The target is an IS116/IS110/IS902 family transposase from Enterobacterales.

Target sequence: MKTFVGLDVSQKKTSVCVIDHNGNKIRMANVDTHPGVIADYLFSEGFDKSKIGLETGPLCVWLYHSLKSLGLDIDCVHARHVHAALSMQLNKTDQNDAFGIARLVLSGWYKPVHVKSLVNRYGFVRHLRDI

Starting minibinder: GLEEVADYVVNLYEESKGDEKATRKAAKKAIKRMLKYAKENEGYEEARESYEMLKEMREDVDTSDPEQNMFMMASMLASIEDEKENQ

The predicted pose of the binder on its target:
Amino acid sequence: MKTFVGLDVSQKKTSVCVIDHNGNKIRMANVDTHPGVIADYLFSEGFDKSKIGLETGPLCVWLYHSLKSLGLDIDCVHARHVHAALSMQLNKTDQNDAFGIARLVLSGWYKPVHVKSLVNRYGFVRHLRDI
Amino acid sequence: GLEEVADYVVNLYEESKGDEKATRKAAKKAIKRMLKYAKENEGYEEARESYEMLKEMREDVDTSDPEQNMFMMASMLASIEDEKENQ
Repeated sequence: MKTFVGLDVSQKKTSVCVIDHNGNKIRMANVDTHPGVIADYLFSEGFDKSKIGLETGPLCVWLYHSLKSLGLDIDCVHARHVHAALSMQLNKTDQNDAFGIARLVLSGWYKPVHVKSLVNRYGFVRHLRDI
Repeated sequence: GLEEVADYVVNLYEESKGDEKATRKAAKKAIKRMLKYAKENEGYEEARESYEMLKEMREDVDTSDPEQNMFMMASMLASIEDEKENQ
């Protein structure tokens, strides 16, 4: 069954929200902000085939490229689109950002952000994959 | 400029990688330079967000993973550059 994941990234912790095709929460988790940790969680829990949403932000380039290289189906979405979607929520008890990102991805009403590669400019971004 | 800051951060990482204490010292230097750069570019949303994260990173630099801190700063530079190029 198709599932959808929202990742709400902070410097140290990432909130993970998994929803089903009907928008019902299946899982909520809080893991360390590291692409290997996030990927291990998703693979071990059986969400490696989910469509994953990641909001733009300072860590987006790092996490997007790392998670995509690990085989995950991930899109980066604009913060303003996530905030608009959250402000339109009728259920005030579900103000969780990871849930909002997951619902945005489920809806398909977003334009994925093109995330440029940094390999030529910063060298060691390529090495994030090899760790 | 961006190229100057990026070169500084990359050189600090390359000179220190493989030695945790050296990488933590490099991260401390890189955080200082990144805070200055982010402040100089505060007209960009990505730079303002990076500035707040860098302040938190500075507070935890003695206990956090210094190599990961270096990679996160590279991501910040890339995100700021993407915003600047799209305006």

Every structure and outcome here comes from computation, with no affinity measured.

The first trial, E67G/M72A/A78R, gives a far poorer predicted binder than the starting design, with no reliable bound structure. The binder's Met72 originally rests against the target's Gln11, Leu59 and Trp62, and Ala78 against Val61 and Leu118, while Glu67 has no lasting contact. Shrinking the methionine may leave a gap, arginine may crowd its site, and glycine may loosen the helix. The three effects cannot be separated.

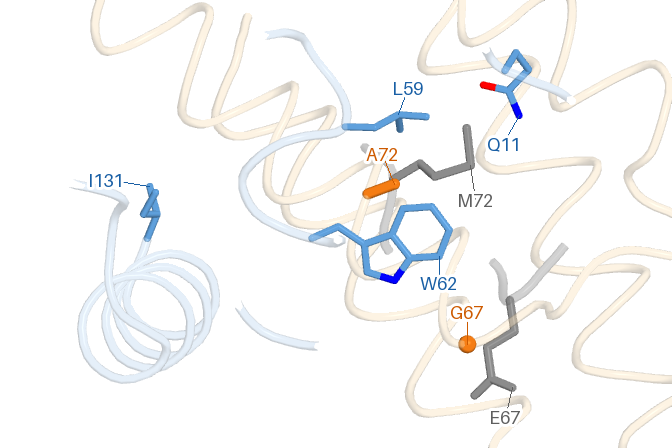
M72A and E67G near the target's Gln11, Leu59, Trp62 and Ile131, with old side chains gray, new ones orange and target residues blue. Here and below, any dashes link polar atoms that lie close in one sampled model; the description keeps to bonds found in a majority of the models.

E67W/A78S/D82E is predicted to be tolerated, with no real gain, so the starting design remains the running best. Trp67 finds no steady partner. Ser78 keeps the target's Val61 but loses Leu118, and Glu82 still lies against Lys116 while adding a hydrogen bond to its backbone. Small gains and losses may cancel.

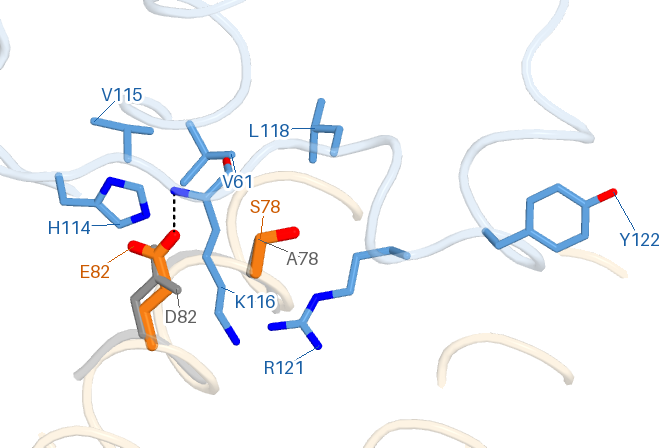
A78S and D82E with the target's Val61, Lys116, Leu118 and Arg121.

On its own, E67A leaves the score essentially level and is not kept. Neither glutamate nor alanine at this position engages the target consistently, which probably explains the indifference.

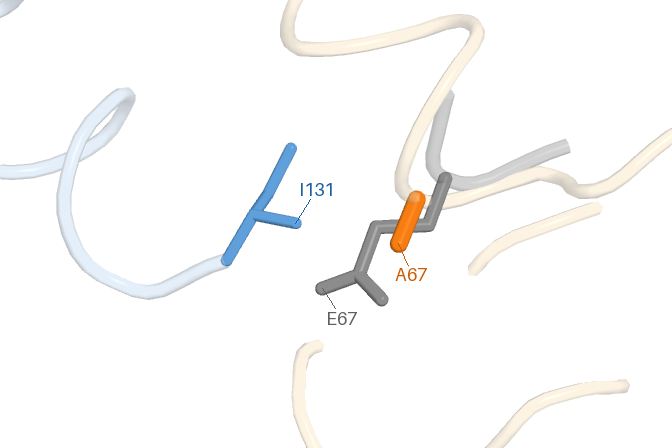
E67A beside the target's Ile131.

S75I/L77F/A78S underperforms badly in silico, and the binder has no dependable placement. Its Ser75 had hydrogen-bonded to the backbone of the target's Pro58 and Trp62, whereas Leu77 made no steady contact. A78S has already appeared in a tolerated variant, so suspicion falls on the other two replacements, particularly the isoleucine, which adds bulk and removes a hydroxyl.

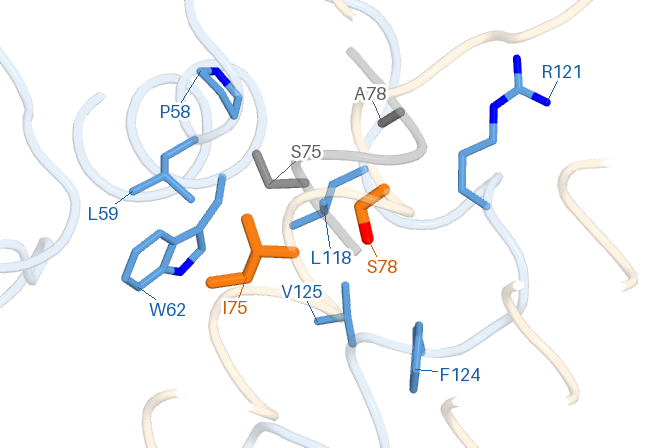
S75I and A78S among the target's Pro58, Leu59, Trp62, Leu118 and Phe124.

With E46M, the design is a better predicted binder and becomes the running best. Glu46, on the binder's third helix, touched only the target's Gly57, but methionine reaches Pro58 too. A flexible, nonpolar side chain plausibly suits this glycine-proline stretch better than a carboxylate that needs water or a polar partner.

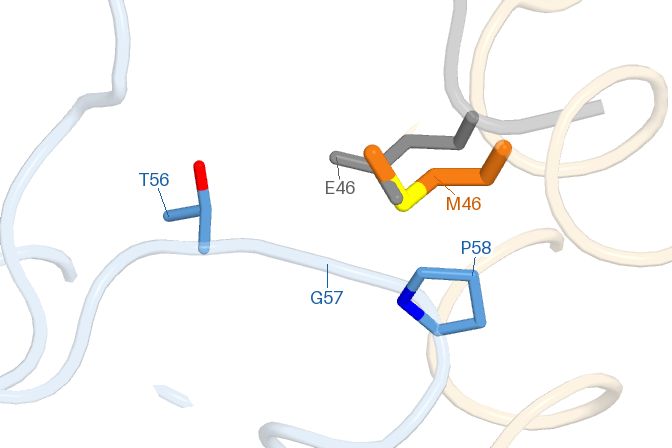
E46M next to the target's Thr56, Gly57 and Pro58.

S79D is predicted to be severely damaging, leaving no credible model of the complex. The binder's Ser79 sits against the target's Pro58 and hydrogen-bonds to the backbone of Gly57 and Pro58. Aspartate is larger, charged and unable to donate a hydrogen bond from its side chain, so it probably cannot take over that close fit.

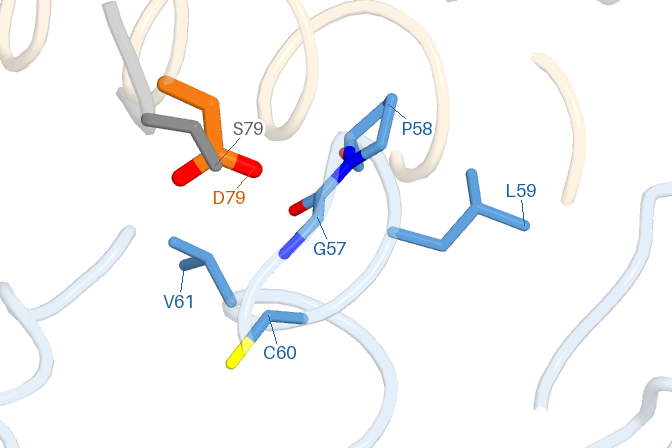
S79D at the target segment running from Gly57 to Val61.

The charge reversal E85R makes little difference by the score and is left behind. The binder's Glu85 formed a salt bridge with the target's Lys116, and arginine instead puts positive charge near both Lys116 and Arg121. That looks unfavorable, but side chains near the end of a helix may have room to move apart.

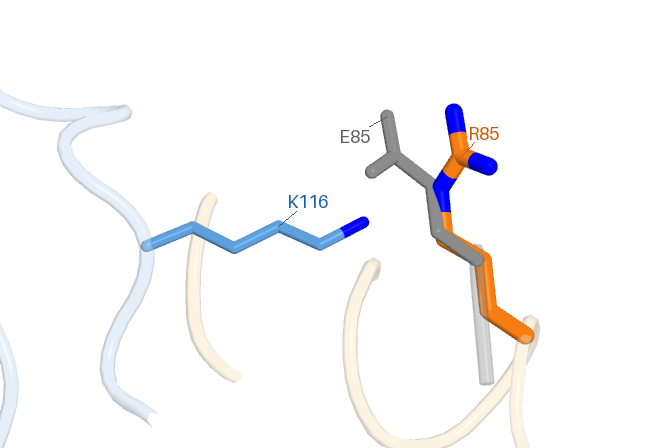
E85R opposite the target's Lys116.

D7F/D60P/S75W yields a much poorer predicted binder that cannot be placed with confidence. The binder's Asp7 had no regular partner, but its Asp60 made a salt bridge with the target's Lys12. Proline removes that charge and may distort the third helix, while tryptophan puts a large ring where Ser75 bonded to the target's backbone. Either could account for the result.

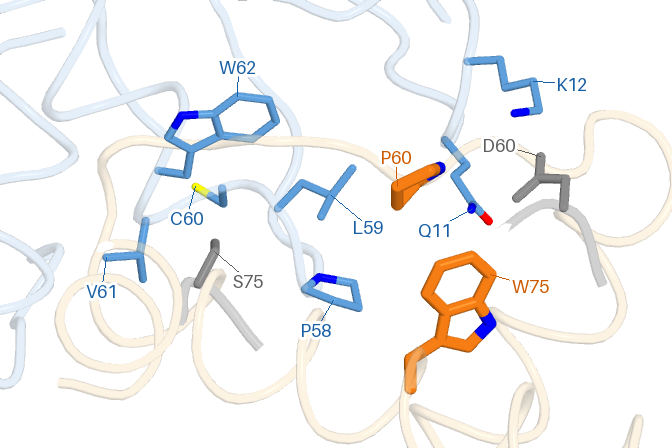
S75W and D60P laid onto the earlier design's pose, near the target's Lys12, Pro58, Leu59 and Trp62.

In silico, A74V performs about as well as the running best and is not adopted. Valine leans on the target's Phe124 just as alanine did, and the binder's Phe71 picks up His127. There seems to be room for a larger nonpolar group, though this one earns nothing.

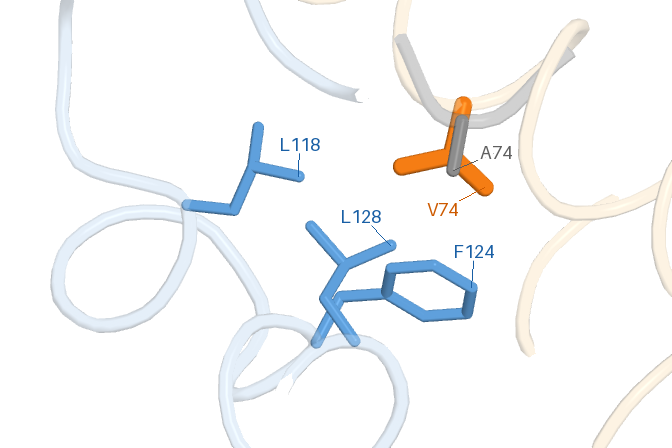
A74V facing the target's Leu118, Phe124 and Leu128.

The trial of E3I/E56K/Q68M comes out inferior by the score. Binder position 3 has no steady contact before or after, and position 56 only grazes the target's Gln11. Met68 touches His34 and Trp62 but gives up glutamine's hydrogen bond to the Thr33 backbone. That loss may matter, as may the positive charge introduced at 56, but neither is tested alone.

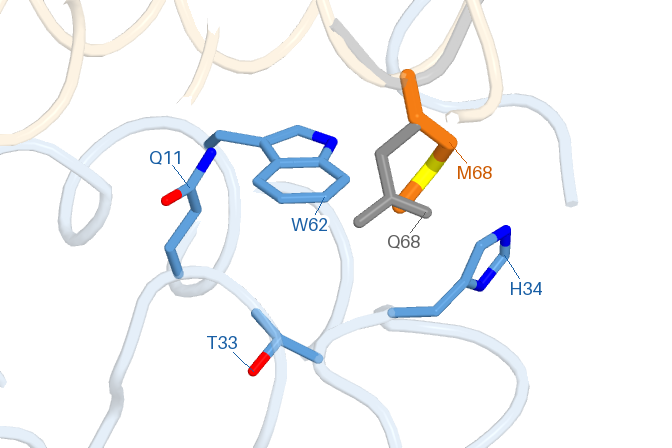
Q68M with the target's Gln11, Thr33, His34 and Trp62.

M72K outperforms the running best in silico and takes its place. Lysine preserves methionine's contacts with the target's Leu59 and Trp62, and adds hydrogen bonds to both the side chain and the backbone of Gln11. The site appears to suit a long hydrocarbon stem ending in a hydrogen-bond donor. The binder also shifts, bringing its Met57 against Gln11 and its Gln68 against His34.

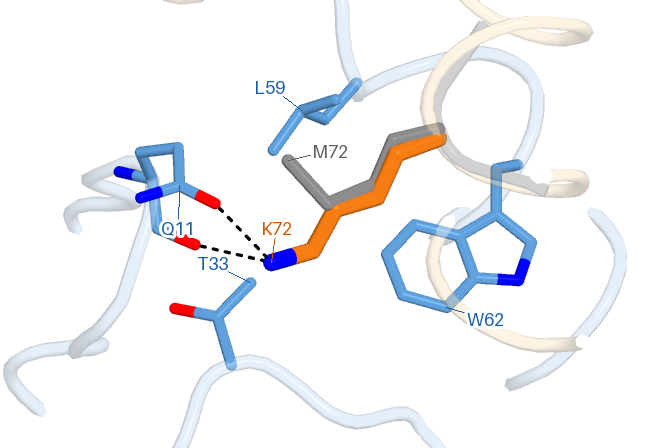
M72K among the target's Gln11, Thr33, Leu59 and Trp62.

S75D is far inferior by the score, and no convincing complex emerges. This time the binder's Ser75 is the only residue changed, so the effect can be assigned to it. Serine nestles against the target's Leu59 and Trp62 while bonding to the backbone of Pro58 and Trp62. Aspartate would likely bury a charge in a space fitted to a small hydroxyl.

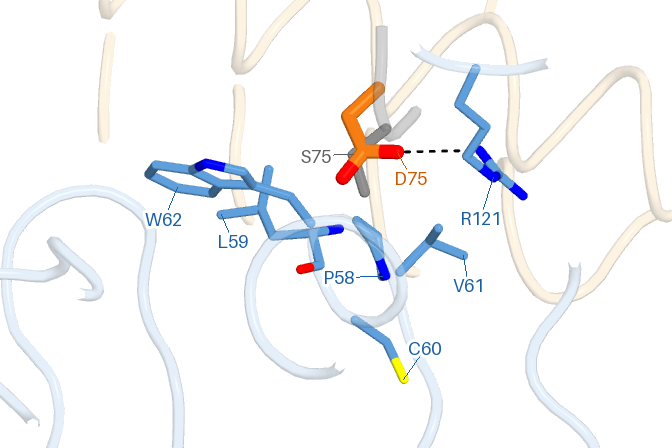
S75D against the target's Pro58, Leu59, Val61 and Trp62.

Together, D62E/A74M/D82E are predicted to be advantageous, and all three enter the running best. Binder position 62, in a loop, still has no steady contact. Met74 meets the target's Phe124, where alanine had most recently touched Tyr122. Glu82 stays against Lys116 but lacks the salt bridge that Asp82 had by now formed with Arg121.

The binder moves again, its Glu14 gaining a hydrogen bond to the target's His127 while its Gln68 leaves Thr33 and Trp62. Methionine's reach toward the aromatic ring may help, but no single replacement can be credited.

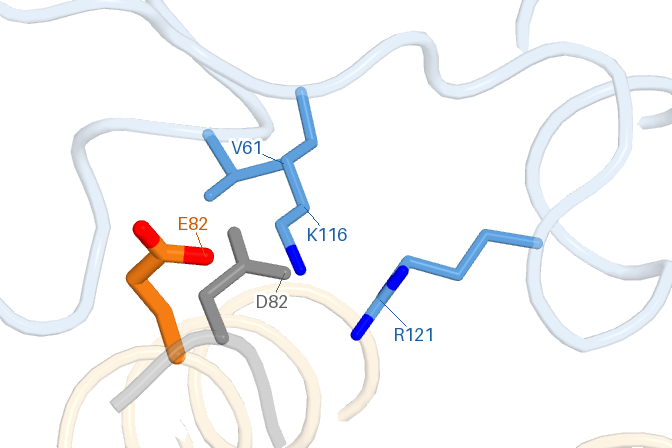
D82E near the target's Val61, Lys116 and Arg121.

The reversion K72M underperforms by a wide margin in silico, so lysine stays. Methionine still touches the target's Gln11, Leu59 and Trp62 but forms no hydrogen bonds to Gln11, and the binder's Glu81 loses its salt bridge with Arg121. Gln68 regains its earlier contacts, evidently without making up the difference. Tested in both directions, this position points to the value of lysine's polar tip.

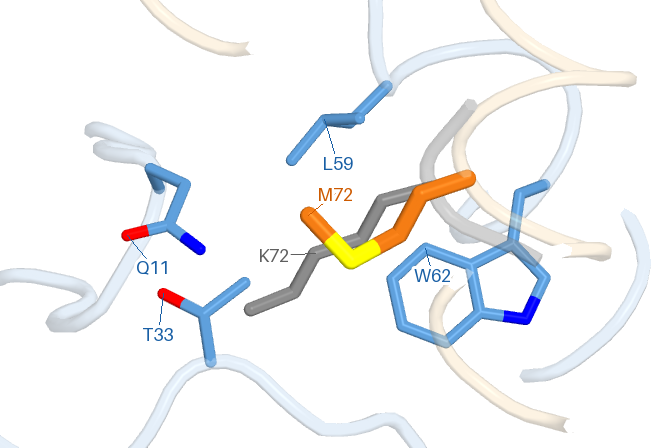
K72M beside the target's Gln11, Thr33, Leu59 and Trp62.

E81I is neither a better nor a poorer predicted binder, and is set aside. The binder trades its salt bridge with the target's Arg121 for a nonpolar contact with Tyr122. Either the two are of similar worth or this position contributes little.

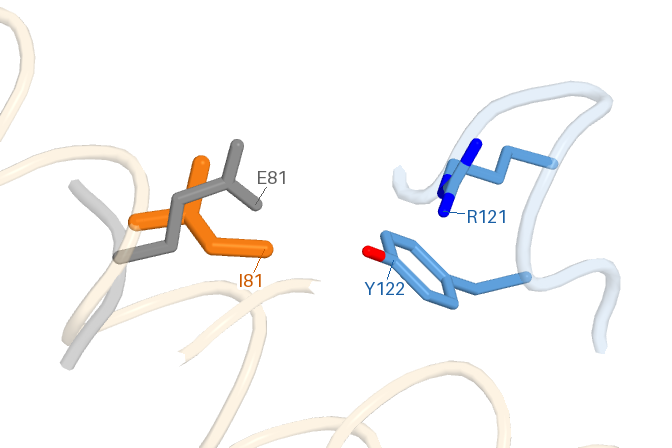
E81I with the target's Arg121 and Tyr122.

Tried again on the current running best, S75D is predicted to be highly damaging, once more with no trustworthy bound structure. The binder's Ser75 has kept its hydrogen bonds to the backbone of the target's Pro58 and Trp62, and the changes elsewhere have apparently made this site no more welcoming to a carboxylate.

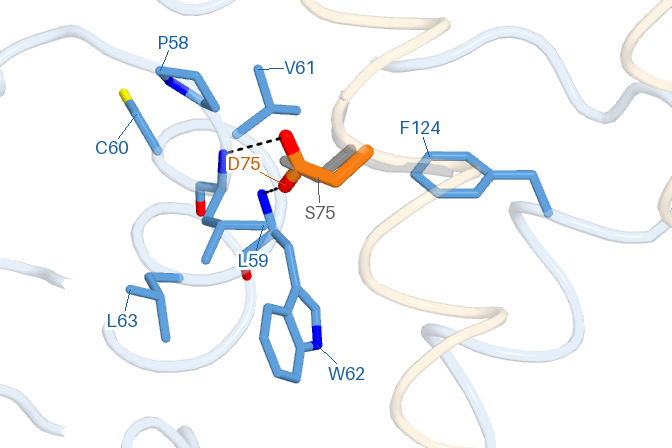
S75D surrounded by the target's Pro58, Leu59, Trp62 and Leu63.

Q68R is predicted to be tolerated, without enough benefit to be carried forward. Arginine retains glutamine's contact with the target's His34 and extends to Trp62. Elsewhere, the binder's Ala78 gains Leu118 while its Val10 slips off Phe124, so the rearrangement may amount to an even exchange.

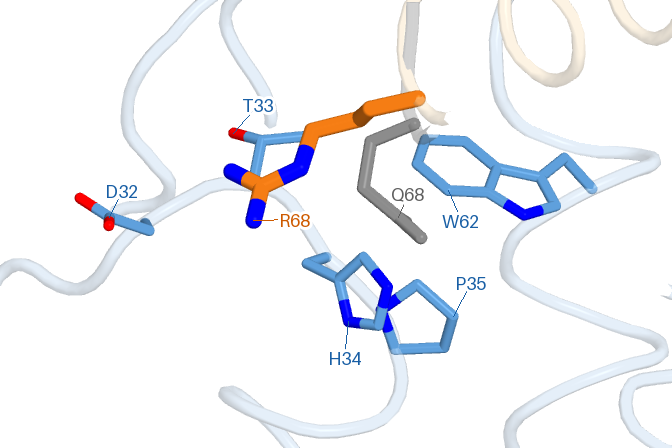
Q68R near the target's Thr33, His34, Pro35 and Trp62.

By the score, E81M roughly ties with the running best, which stays unchanged. Methionine abandons the target's Arg121 for Phe124, and the binder's Phe71 loses touch with Leu128. As with isoleucine, the salt bridge at position 81 seems dispensable when a nonpolar contact replaces it.

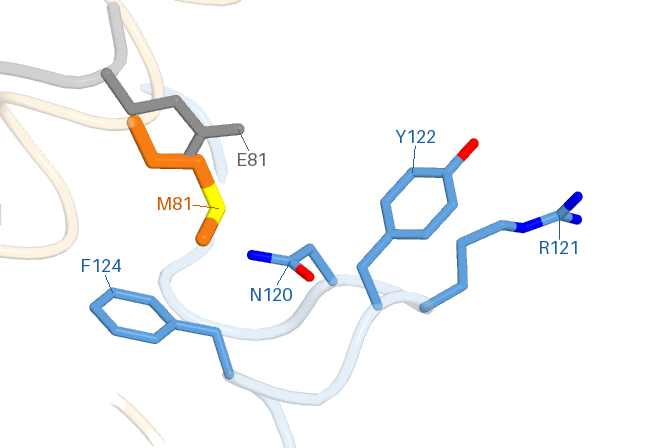
E81M among the target's Arg121, Tyr122 and Phe124.

E56H makes a much poorer predicted binder and is dropped. By this stage the binder's Glu56 hydrogen-bonds to the target's Gln11 and lies against Lys12, whereas histidine merely brushes Gln11. The binder's Lys72 also loses its bond to the Gln11 side chain. This suggests that glutamate supports a shared polar network, with a charge that suits neighboring Lys12.

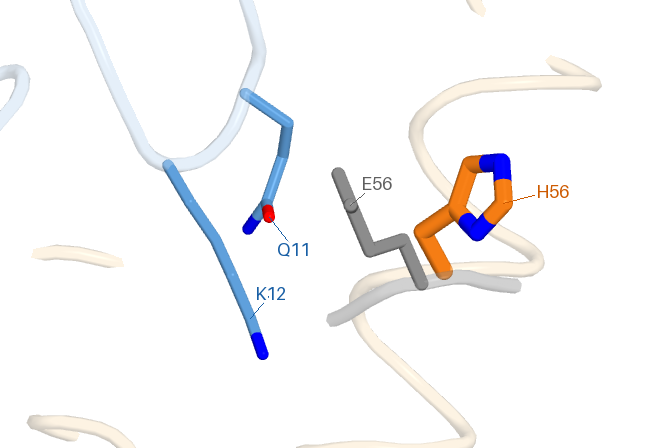
E56H beside the target's Gln11 and Lys12.

The best design overall carries E46M/D62E/M72K/A74M/D82E. It is a far better predicted binder than the starting design, and its interface is modelled with confidence.

Final sequence: GLEEVADYVVNLYEESKGDEKATRKAAKKAIKRMLKYAKENEGYEMARESYEMLKEMREDVETSDPEQNMFKMMSMLASIEEEKENQ

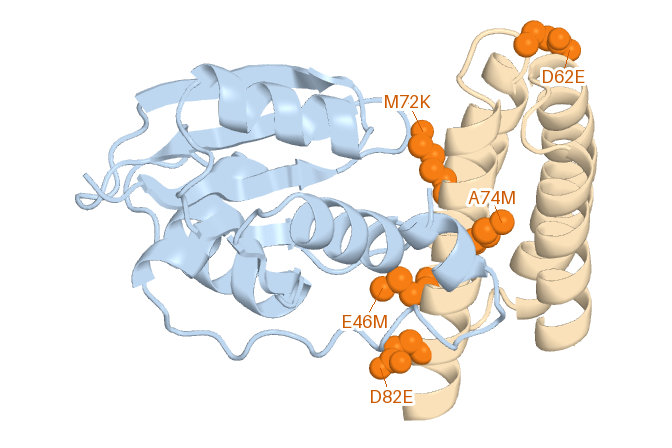
The whole final complex, with the target pale blue, the binder pale orange and the side chains that differ from the start as orange spheres.

The predictions favor a binder that fits closely against the target's stretch from Gly57 to Trp62. That means small hydrogen-bonding serines at binder positions 75 and 79, and a flexible nonpolar residue such as methionine at 46 to cover Gly57 and Pro58. The target's Gln11 and Lys12 call for polar partners: lysine at 72, whose stem also lies on Leu59 and Trp62, and glutamate at 56. The binder's Asp60 pairs with Lys12 as well, though it was never tested alone.

Around the target's Phe124, Leu128 and Ile131, the modelled interface uses nonpolar side chains at binder positions 10, 71 and 74. Positions 67, 68, 81 and 85 accept varied chemistry, and the salt bridges at 81 and 85 can each be given up at little predicted cost. The changes to avoid are aspartate at 75 or 79, probably bulky residues at 75, and replacements at 56 or 72 that break the hydrogen bonds to the target's Gln11.